Designing a nanobody against a RelE/StbE family toxin

The target is a type II toxin-antitoxin system mRNA interferase toxin of the RelE/StbE family, from Lactobacillaceae.

Target sequence: MKVFKTKQFDKNFQKYVRSDGDKEKFIQALLILTDGRKLPKNEYHDHQLLHQRNGVRDFHLASDLVVVYYRIIEDRIEFLDVGPHSKVFKKFRKF

Starting nanobody, numbered sequentially along the chain: QVQLVESGGGLVQAGGSLRLACIASGRLFSRLAMAWFRQAPGKEREFVAAIDRNGGRTYYGESVKGRFTISRDNAKNTVYLQMNRLKPEDTAVYFCAAGFFGLHYVLDSGSPFFWGQGTQVTVSS

The predicted pose of the binder on its target:
Amino acid sequence: MKVFKTKQFDKNFQKYVRSDGDKEKFIQALLILTDGRKLPKNEYHDHQLLHQRNGVRDFHLASDLVVVYYRIIEDRIEFLDVGPHSKVFKKFRKF
Amino acid sequence: QVQLVESGGGLVQAGGSLRLACIASGRLFSRLAMAWFRQAPGKEREFVAAIDRNGGRTYYGESVKGRFTISRDNAKNTVYLQMNRLKPEDTAVYFCAAGFFGLHYVLDSGSPFFWGQGTQVTVSS
């Protein structure tokens, strides 16, 4: 499985994913996803974004820390953005 | 407790050698690919070397190939960069990094997910 990320994701990852707990939770999510498994819903609240096509999804690292990504099964994962709900969903919930 | 810490930087004369180490303090870093990047003042960050999680595959930037060797010891959660025949143009801050690197992904300067603070290497003429 190939892993990609946007420049926006890189910038915001450094800015917002700062505590040891958030980093460990992200590494765990990364390993689960690259193994081709689904994220545990009770831990990550992983779900499809309502107004997005082609499997754009999000999951939570903390109460106000959300990762947006998409996955092509058995091919690739691309991380699109990370940050507070208001910042992230402003970009992805528009229409 | 989840961080990458570099050591081994310093001042060395041209033609000399240094060995950098990067100690990872998270339990999952042995499951990740590791890399070294460097950045000289006023320049973009440059890929130096990468190693897969098992140590079986290594990759090198063209400017360091044949002079630098990356290795890892997963029992110690440590990644090393042996730098031989150092040149003044090797002067930079060297960063340890962790993530998932495909062969072409690493070579295309993909950004890792985790970075160390960097260690200064200065090569005098």
């Amino acid at each position: 499985m190939k892993v990609f990320k946007t420049k926006q994701f890189d910038k915001n990852f450094q800015k917002y994913v700062r505590s040891d707990g958030d980093k460990e939770k992200f590494i765990q999510a990364l390993l689960i996803l690259t193994d081709g498994r689904k994220l545990p819903k009770n831990e990550y609240h992983d779900h499809q974004l309502l107004h997005q096509r082609n499997g754009v999804r999000d999951f939570h690292l903390a109460s106000d820390l959300v990762v947006v990504y998409y996955r092509i099964i058995e091919d690739r994962i691309e991380f699109l953005d990370v940050g507070p709900h208001s910042k992230v969903f402003k970009k992805f919930r528009k229409f | 407790q989840v961080q990458l810490v570099e050591s081994g930087g310093g001042l060395v004369q041209a033609g000399g050698s240094l060995r950098l180490a990067c100690i990872a303090s998270g339990r999952l870093f042995s499951r990740l690919a590791m890399a070294w990047f460097r950045q000289a003042p006023g320049k973009e960050r440059e890929f130096v070397a990468a190693i897969d999680r098992n140590g079986g595959r290594t990759y090198y930037g063209e400017s360091v190939k044949g002079r630098f060797t990356i290795s890892r010891d997963n029992a110690k959660n440590t990644v090393y960069l042996q730098m031989n025949r150092l040149k003044p143009e090797d002067t930079a801050v060297y960063f340890c990094a962790a993530g998932f690197f495909g062969l072409h992904y690493v070579l295309d300067s993909g950004s890792p997910f985790f970075w160390g603070q960097g260690t200064q290497v200065t090569v005098s003429s």

All structures here are computed rather than measured, and each effect comes from comparing how the modelled interfaces rate.

1. In which direction, if any, does F113→Y in the binder's CDR3 move predicted binding? Sharply downward. In the parent sequence, meaning the best design so far, F113 nestles among target residues V3, K5, F9, F26, L30 and F79, a mostly hydrophobic pocket built from both strands and helices. With tyrosine, the binder can no longer be placed reliably on the target. The added hydroxyl probably finds neither room nor a hydrogen-bond partner there, so F113 stays.

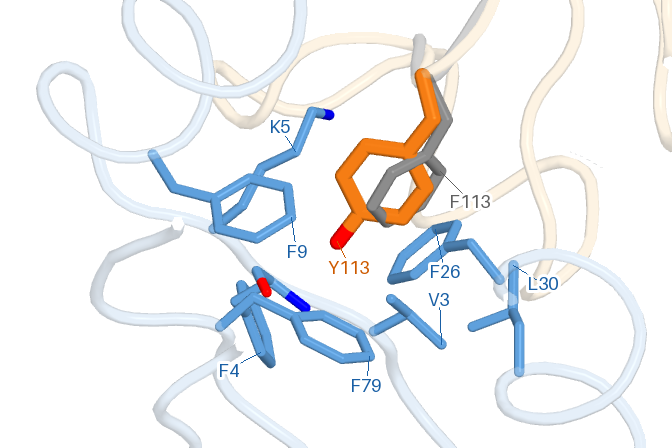
F113→Y laid onto the parent's pose, with the old side chain in gray, the new one in orange and target residues, including V3, F9, F26, L30 and F79, in blue. Throughout, dashed lines are the polar contacts of just the one model drawn; the text goes by what most predictions agree on, which may be fewer bonds.

2. Is any binding benefit expected from F113→W? None; it is a severe liability. Tryptophan keeps the aromatic character that phenylalanine brings to the target's F9, F26 and F79, yet no trustworthy model of the complex emerges. Its double ring is presumably too large for the pocket, which suggests that shape matters here as well as aromaticity. The substitution is dropped.

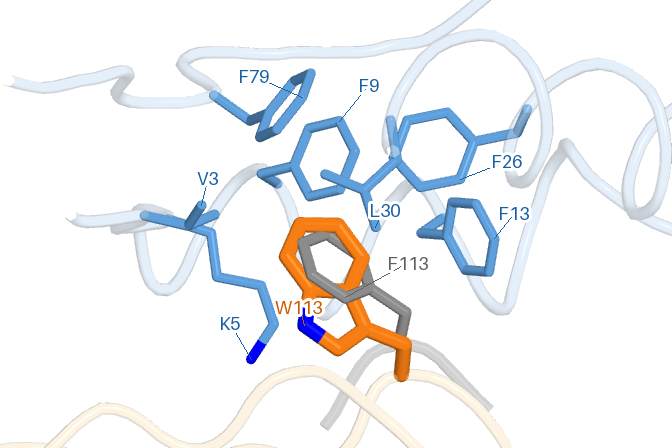
F113→W with target residues V3, K5, F9, F13, F26, L30 and F79.

3. Does Y105→V, also in CDR3, raise predicted binding? It does. The binder's Y105 only grazes target V3, and the smaller valine does the same, so the contacts do not explain the gain. One possibility is that a compact side chain lets the loop settle more comfortably at the edge of the interface. V105 becomes part of the parent sequence.

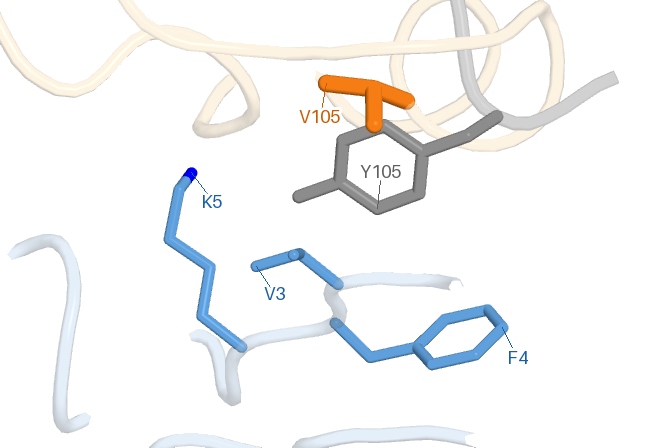
Y105→V with target residues V3, F4 and K5.

4. Suppose a colleague expects the CDR3 variant F100→A to bind more poorly than the parent sequence. Does the prediction agree? No, modelled binding is comparable. The binder's F100 rests against target V3, while alanine touches both V3 and L30. A methyl group evidently suffices to maintain nonpolar contact, so the ring seems to contribute little on balance. With nothing gained, F100 is retained.

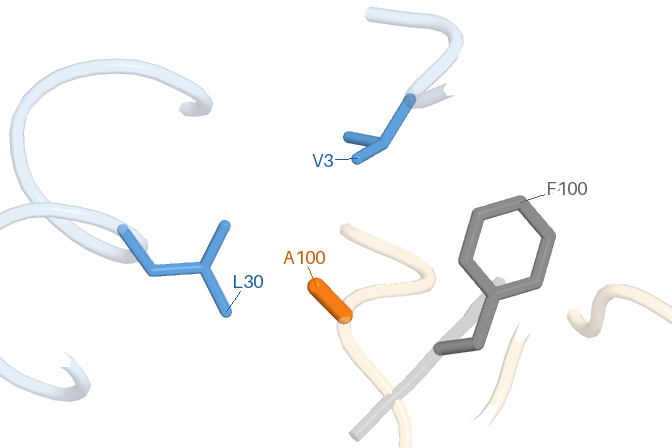
F100→A with target residues V3 and L30.

5. True or false: F114→E in CDR3 changes predicted binding very little? False; it deteriorates badly. The binder's F114 lies against the target's helical residues F13, K23 and I27, and with glutamate the binding pose becomes uncertain. A nearby lysine might seem to invite an acid, but F13, I27 and the hydrocarbon stem of K23 offer a largely nonpolar surface. Covering it with a carboxylate would cost both the ring's close fit and the charge's hydration. The parent sequence keeps F114.

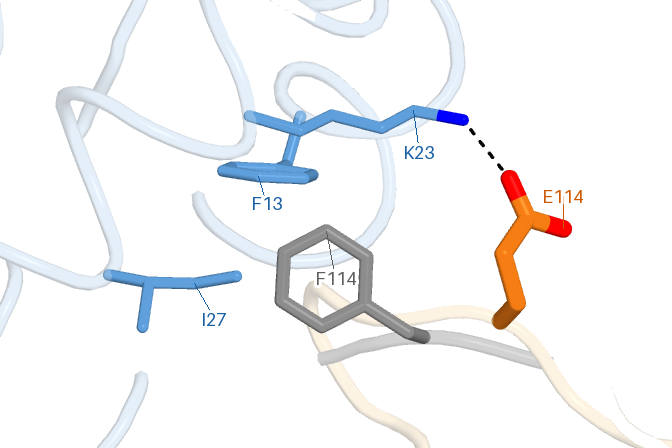
F114→E with target residues F13, K23 and I27.

6. Which way, if at all, does computed binding shift with F29→L in the binder's CDR1? Upward. Both side chains lean on target I27, and the visible differences lie elsewhere. The binder's R27 and L28 gain backbone hydrogen bonds to target E24, and its R53, in CDR2, forms a salt bridge with target D35. Two backbone hydrogen bonds disappear, from binder Q1 to target D20 and from binder F113 to target Q14. The smaller leucine may let CDR1 seat itself better along the helix while preserving the hydrophobic contact. L29 joins V105 in the parent sequence.

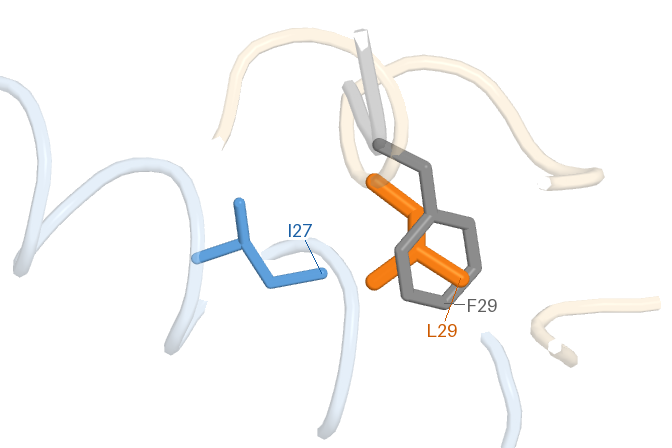
F29→L with target residue I27.

7. Does R57→S in CDR2 bring any predicted benefit? No benefit, and no harm. Neither arginine nor serine at this binder position makes lasting contact with the target, which probably explains why removing a long, charged side chain matters so little. A backbone hydrogen bond between binder S111 and target K5 is lost without an evident penalty. The parent sequence is unchanged.

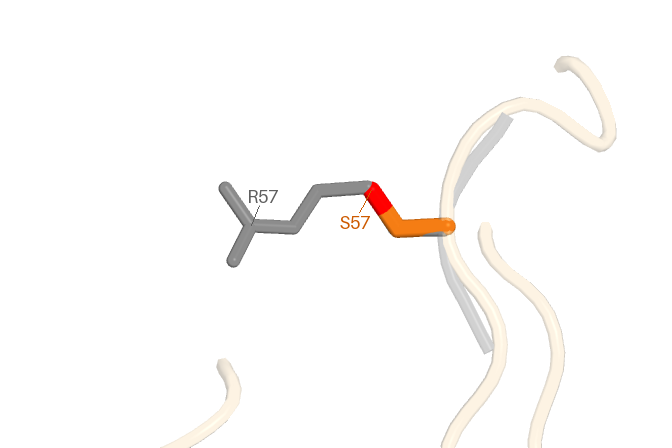
R57→S, with no target residue near enough to be drawn.

8. Is S109→E in CDR3 expected to strengthen binding? No, the prediction is flat. The binder's S109 has no stable partner on the target, and glutamate finds none either, so the new charge presumably stays in water. The hydrogen bond from binder S111 to target K5 again drops out, hinting that it is dispensable. The substitution is not adopted.

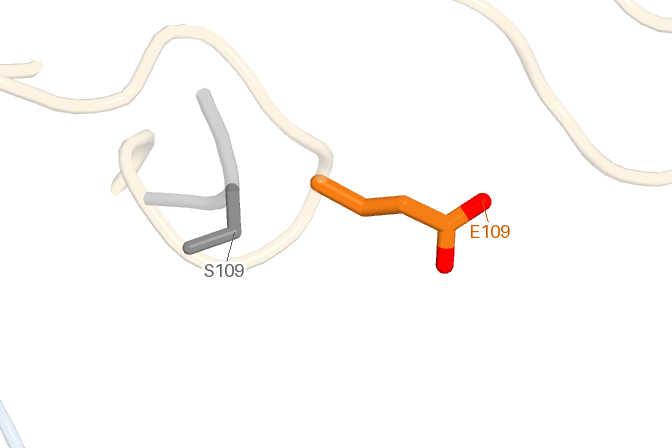
S109→E, with the old binder laid onto the new pose and no target residue near enough to be drawn.

9. Would a colleague be correct to say that L28→G in CDR1 weakens predicted binding? Yes, and by a wide margin. The binder's L28 does two jobs: its backbone hydrogen-bonds to target E24, and its side chain fits against target I27 and Q28. Glycine loses that bond and only brushes target I27 and L31. Binder R27 comes to rest against E24, but this does not compensate. Leucine's nonpolar bulk probably anchors the loop on the helix, and glycine both removes the anchor and loosens the backbone. L28 remains.

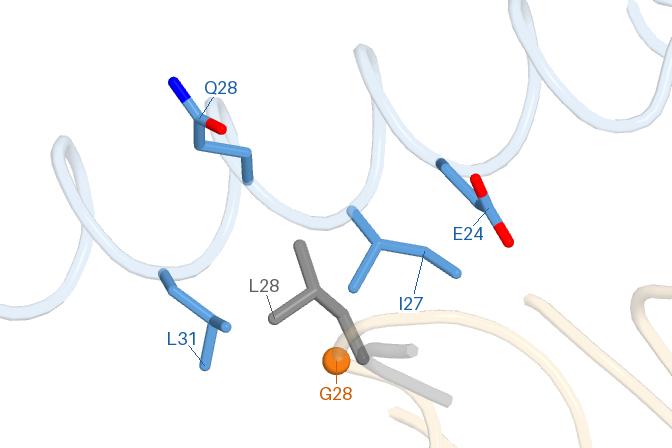
L28→G with target residues E24, I27, Q28 and L31.

10. Is it true that G26→S in CDR1 leaves modelled binding nearly unchanged? No, binding deteriorates. Glycine and serine alike make only glancing contact with target E24, but their neighbors in the binder are disturbed. R27 and L28 both lose their backbone hydrogen bonds to E24, and L28 trades its contact with target Q28 for one with E24. Glycine can adopt backbone angles that other residues find costly, and the loop may need that freedom to present its backbone to the acid. The parent sequence keeps G26.

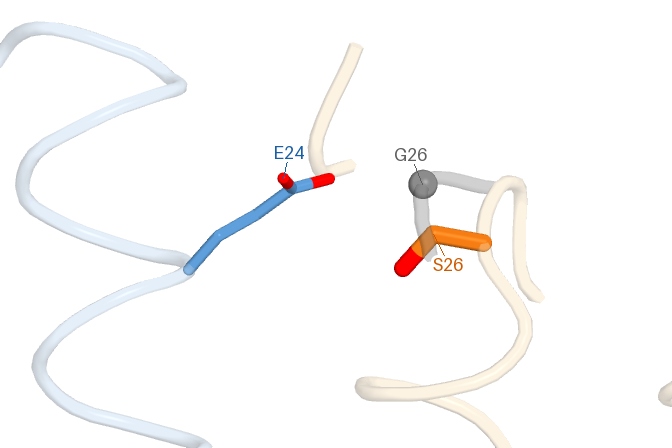
G26→S with target residue E24.

11. What direction does predicted binding take with L32→W in CDR1? Steeply downward. The binder's L32 sits against target I27 and L31, two aliphatic side chains about one helical turn apart. The tryptophan variant yields no dependable pose, so its contacts cannot be read. A likely cause is that the broad, rigid indole crowds a space that leucine fills neatly. The substitution is discarded.

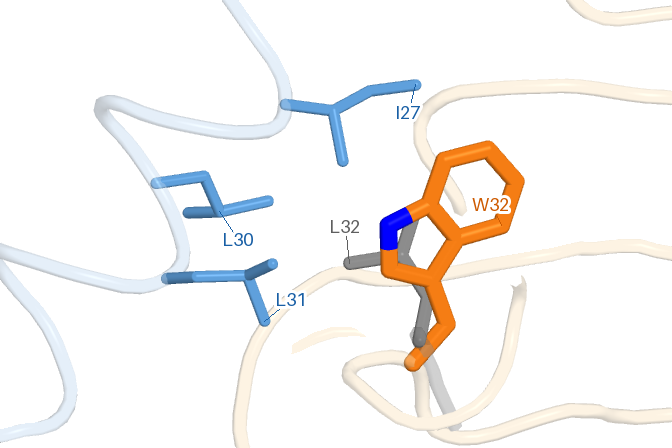
L32→W laid onto the parent's pose, with target residues I27, L30 and L31.

12. Is there a computed advantage to L28→R in the binder? None; it is a major liability. Arginine could in principle pair with target E24, but the model settles on no convincing arrangement of the two proteins. Leucine reaches E24 through its backbone, while its side chain meets target I27 and Q28. Placing a long, charged group against that surface probably sacrifices the same nonpolar fit that glycine loses in step 9. L28 is kept.

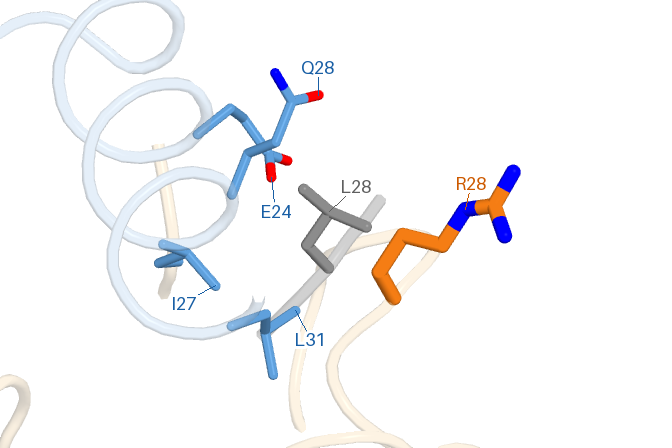
L28→R laid onto the parent's pose, with target residues E24, I27, Q28 and L31.

13. Does G26→D improve the binder's predicted grip on the target? It does not; it weakens it. Where glycine hardly meets target E24, aspartate presses against it and brings two negative charges together. As with serine, the backbone hydrogen bonds from binder R27 and L28 to E24 vanish, along with the contact between binder L28 and target Q28. Repulsion may contribute, but neutral serine causes the same losses, so giving up glycine is the more likely common cause. G26 stays.

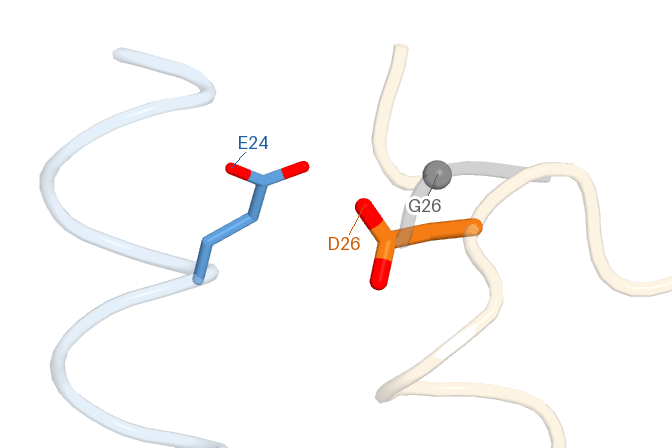
G26→D with target residue E24.

14. A colleague suspects that the F113→N variant binds less well than the parent sequence. Is that what the model predicts? Yes, far less well. Phenylalanine's contacts with target V3, K5, F9, F26, L30 and F79 give way to a complex too uncertain to interpret. Asparagine would leave much of the pocket empty and put a polar amide among hydrophobic groups. Together with steps 1 and 2, this points to a site that needs both the size and the nonpolar character of phenylalanine, which is retained.

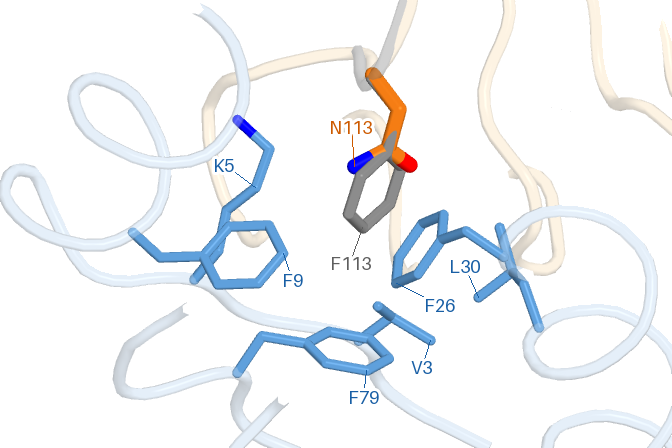
F113→N laid onto the parent's pose, with target residues V3, K5, F9, F26, L30 and F79.

15. True or false: predicted binding is much the same after F114→Y? False; it falls a long way. Tyrosine preserves the contacts with target F13 and I27 but loses the one with K23. Meanwhile binder F100 leaves target M1 and picks up target L30. These modest shifts do not fully account for so large a drop. The hydroxyl may be hard to accommodate, which would agree with step 5 in suggesting that this patch dislikes polar groups. The parent sequence keeps F114.

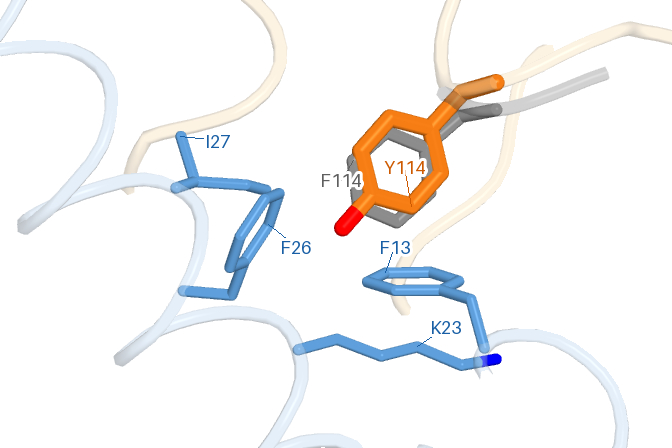
F114→Y with target residues F13, K23, F26 and I27.

16. Does L28→Q send computed binding up, down or neither? Down, and markedly so. The parent's backbone hydrogen bond to target E24 and its side-chain contacts with target I27 and Q28 have no reliable counterpart, because the variant's position on the target is unresolved. Glutamine is close to leucine in size, so this step suggests that bulk alone is insufficient and that the side chain must also be hydrophobic. The substitution is rejected.

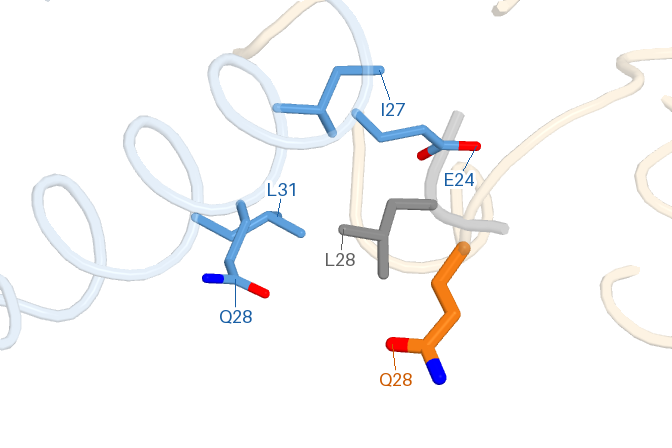
L28→Q laid onto the parent's pose, with target residues E24, I27, Q28 and L31.

The best design overall is the one reached in step 6, carrying Y105→V and F29→L. It is predicted to bind far better than the starting nanobody, and its interface is modelled with confidence.

Final sequence: QVQLVESGGGLVQAGGSLRLACIASGRLLSRLAMAWFRQAPGKEREFVAAIDRNGGRTYYGESVKGRFTISRDNAKNTVYLQMNRLKPEDTAVYFCAAGFFGLHVVLDSGSPFFWGQGTQVTVSS

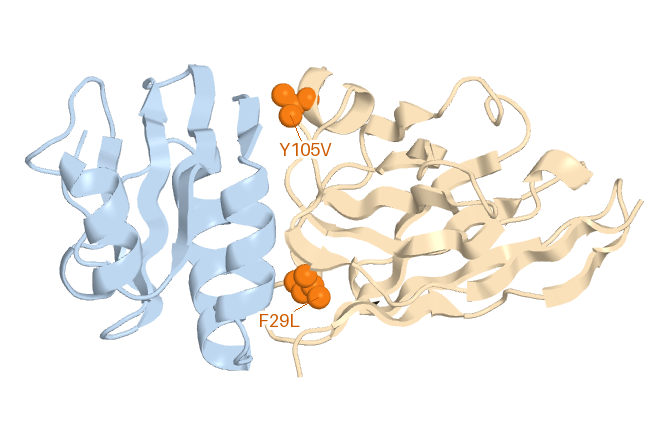
The whole final complex, with the target in pale blue, the binder in pale orange and the side chains changed by F29→L and Y105→V as orange spheres.

For this target, the predictions favor a binder with closely fitted hydrophobic side chains at the center of its interface. In CDR3, they call for phenylalanine at 113, in the pocket lined by target V3, K5, F9, F26, L30 and F79, and at 114, against target F13, K23 and I27. In CDR1, they favor leucines at 28, 29 and 32 gathered around target I27, with glycine at 26 apparently allowing the backbones of binder R27 and L28 to bond to target E24.

Around that core, the model shows binder R53 paired with target D35, the backbone of binder V2 bonded to target D20, and the backbones of binder S111 and P112 bonded to target K5, though none of these binder residues is tested directly. Valine is preferred to tyrosine at binder position 105, while 57, 100 and 109 each tolerate the one substitution tried. The predictions argue against polar or charged groups at binder positions 28, 113 and 114, even a single added hydroxyl on either ring, and against tryptophan at 32 or 113, removing the side chain at 28, or adding one at 26.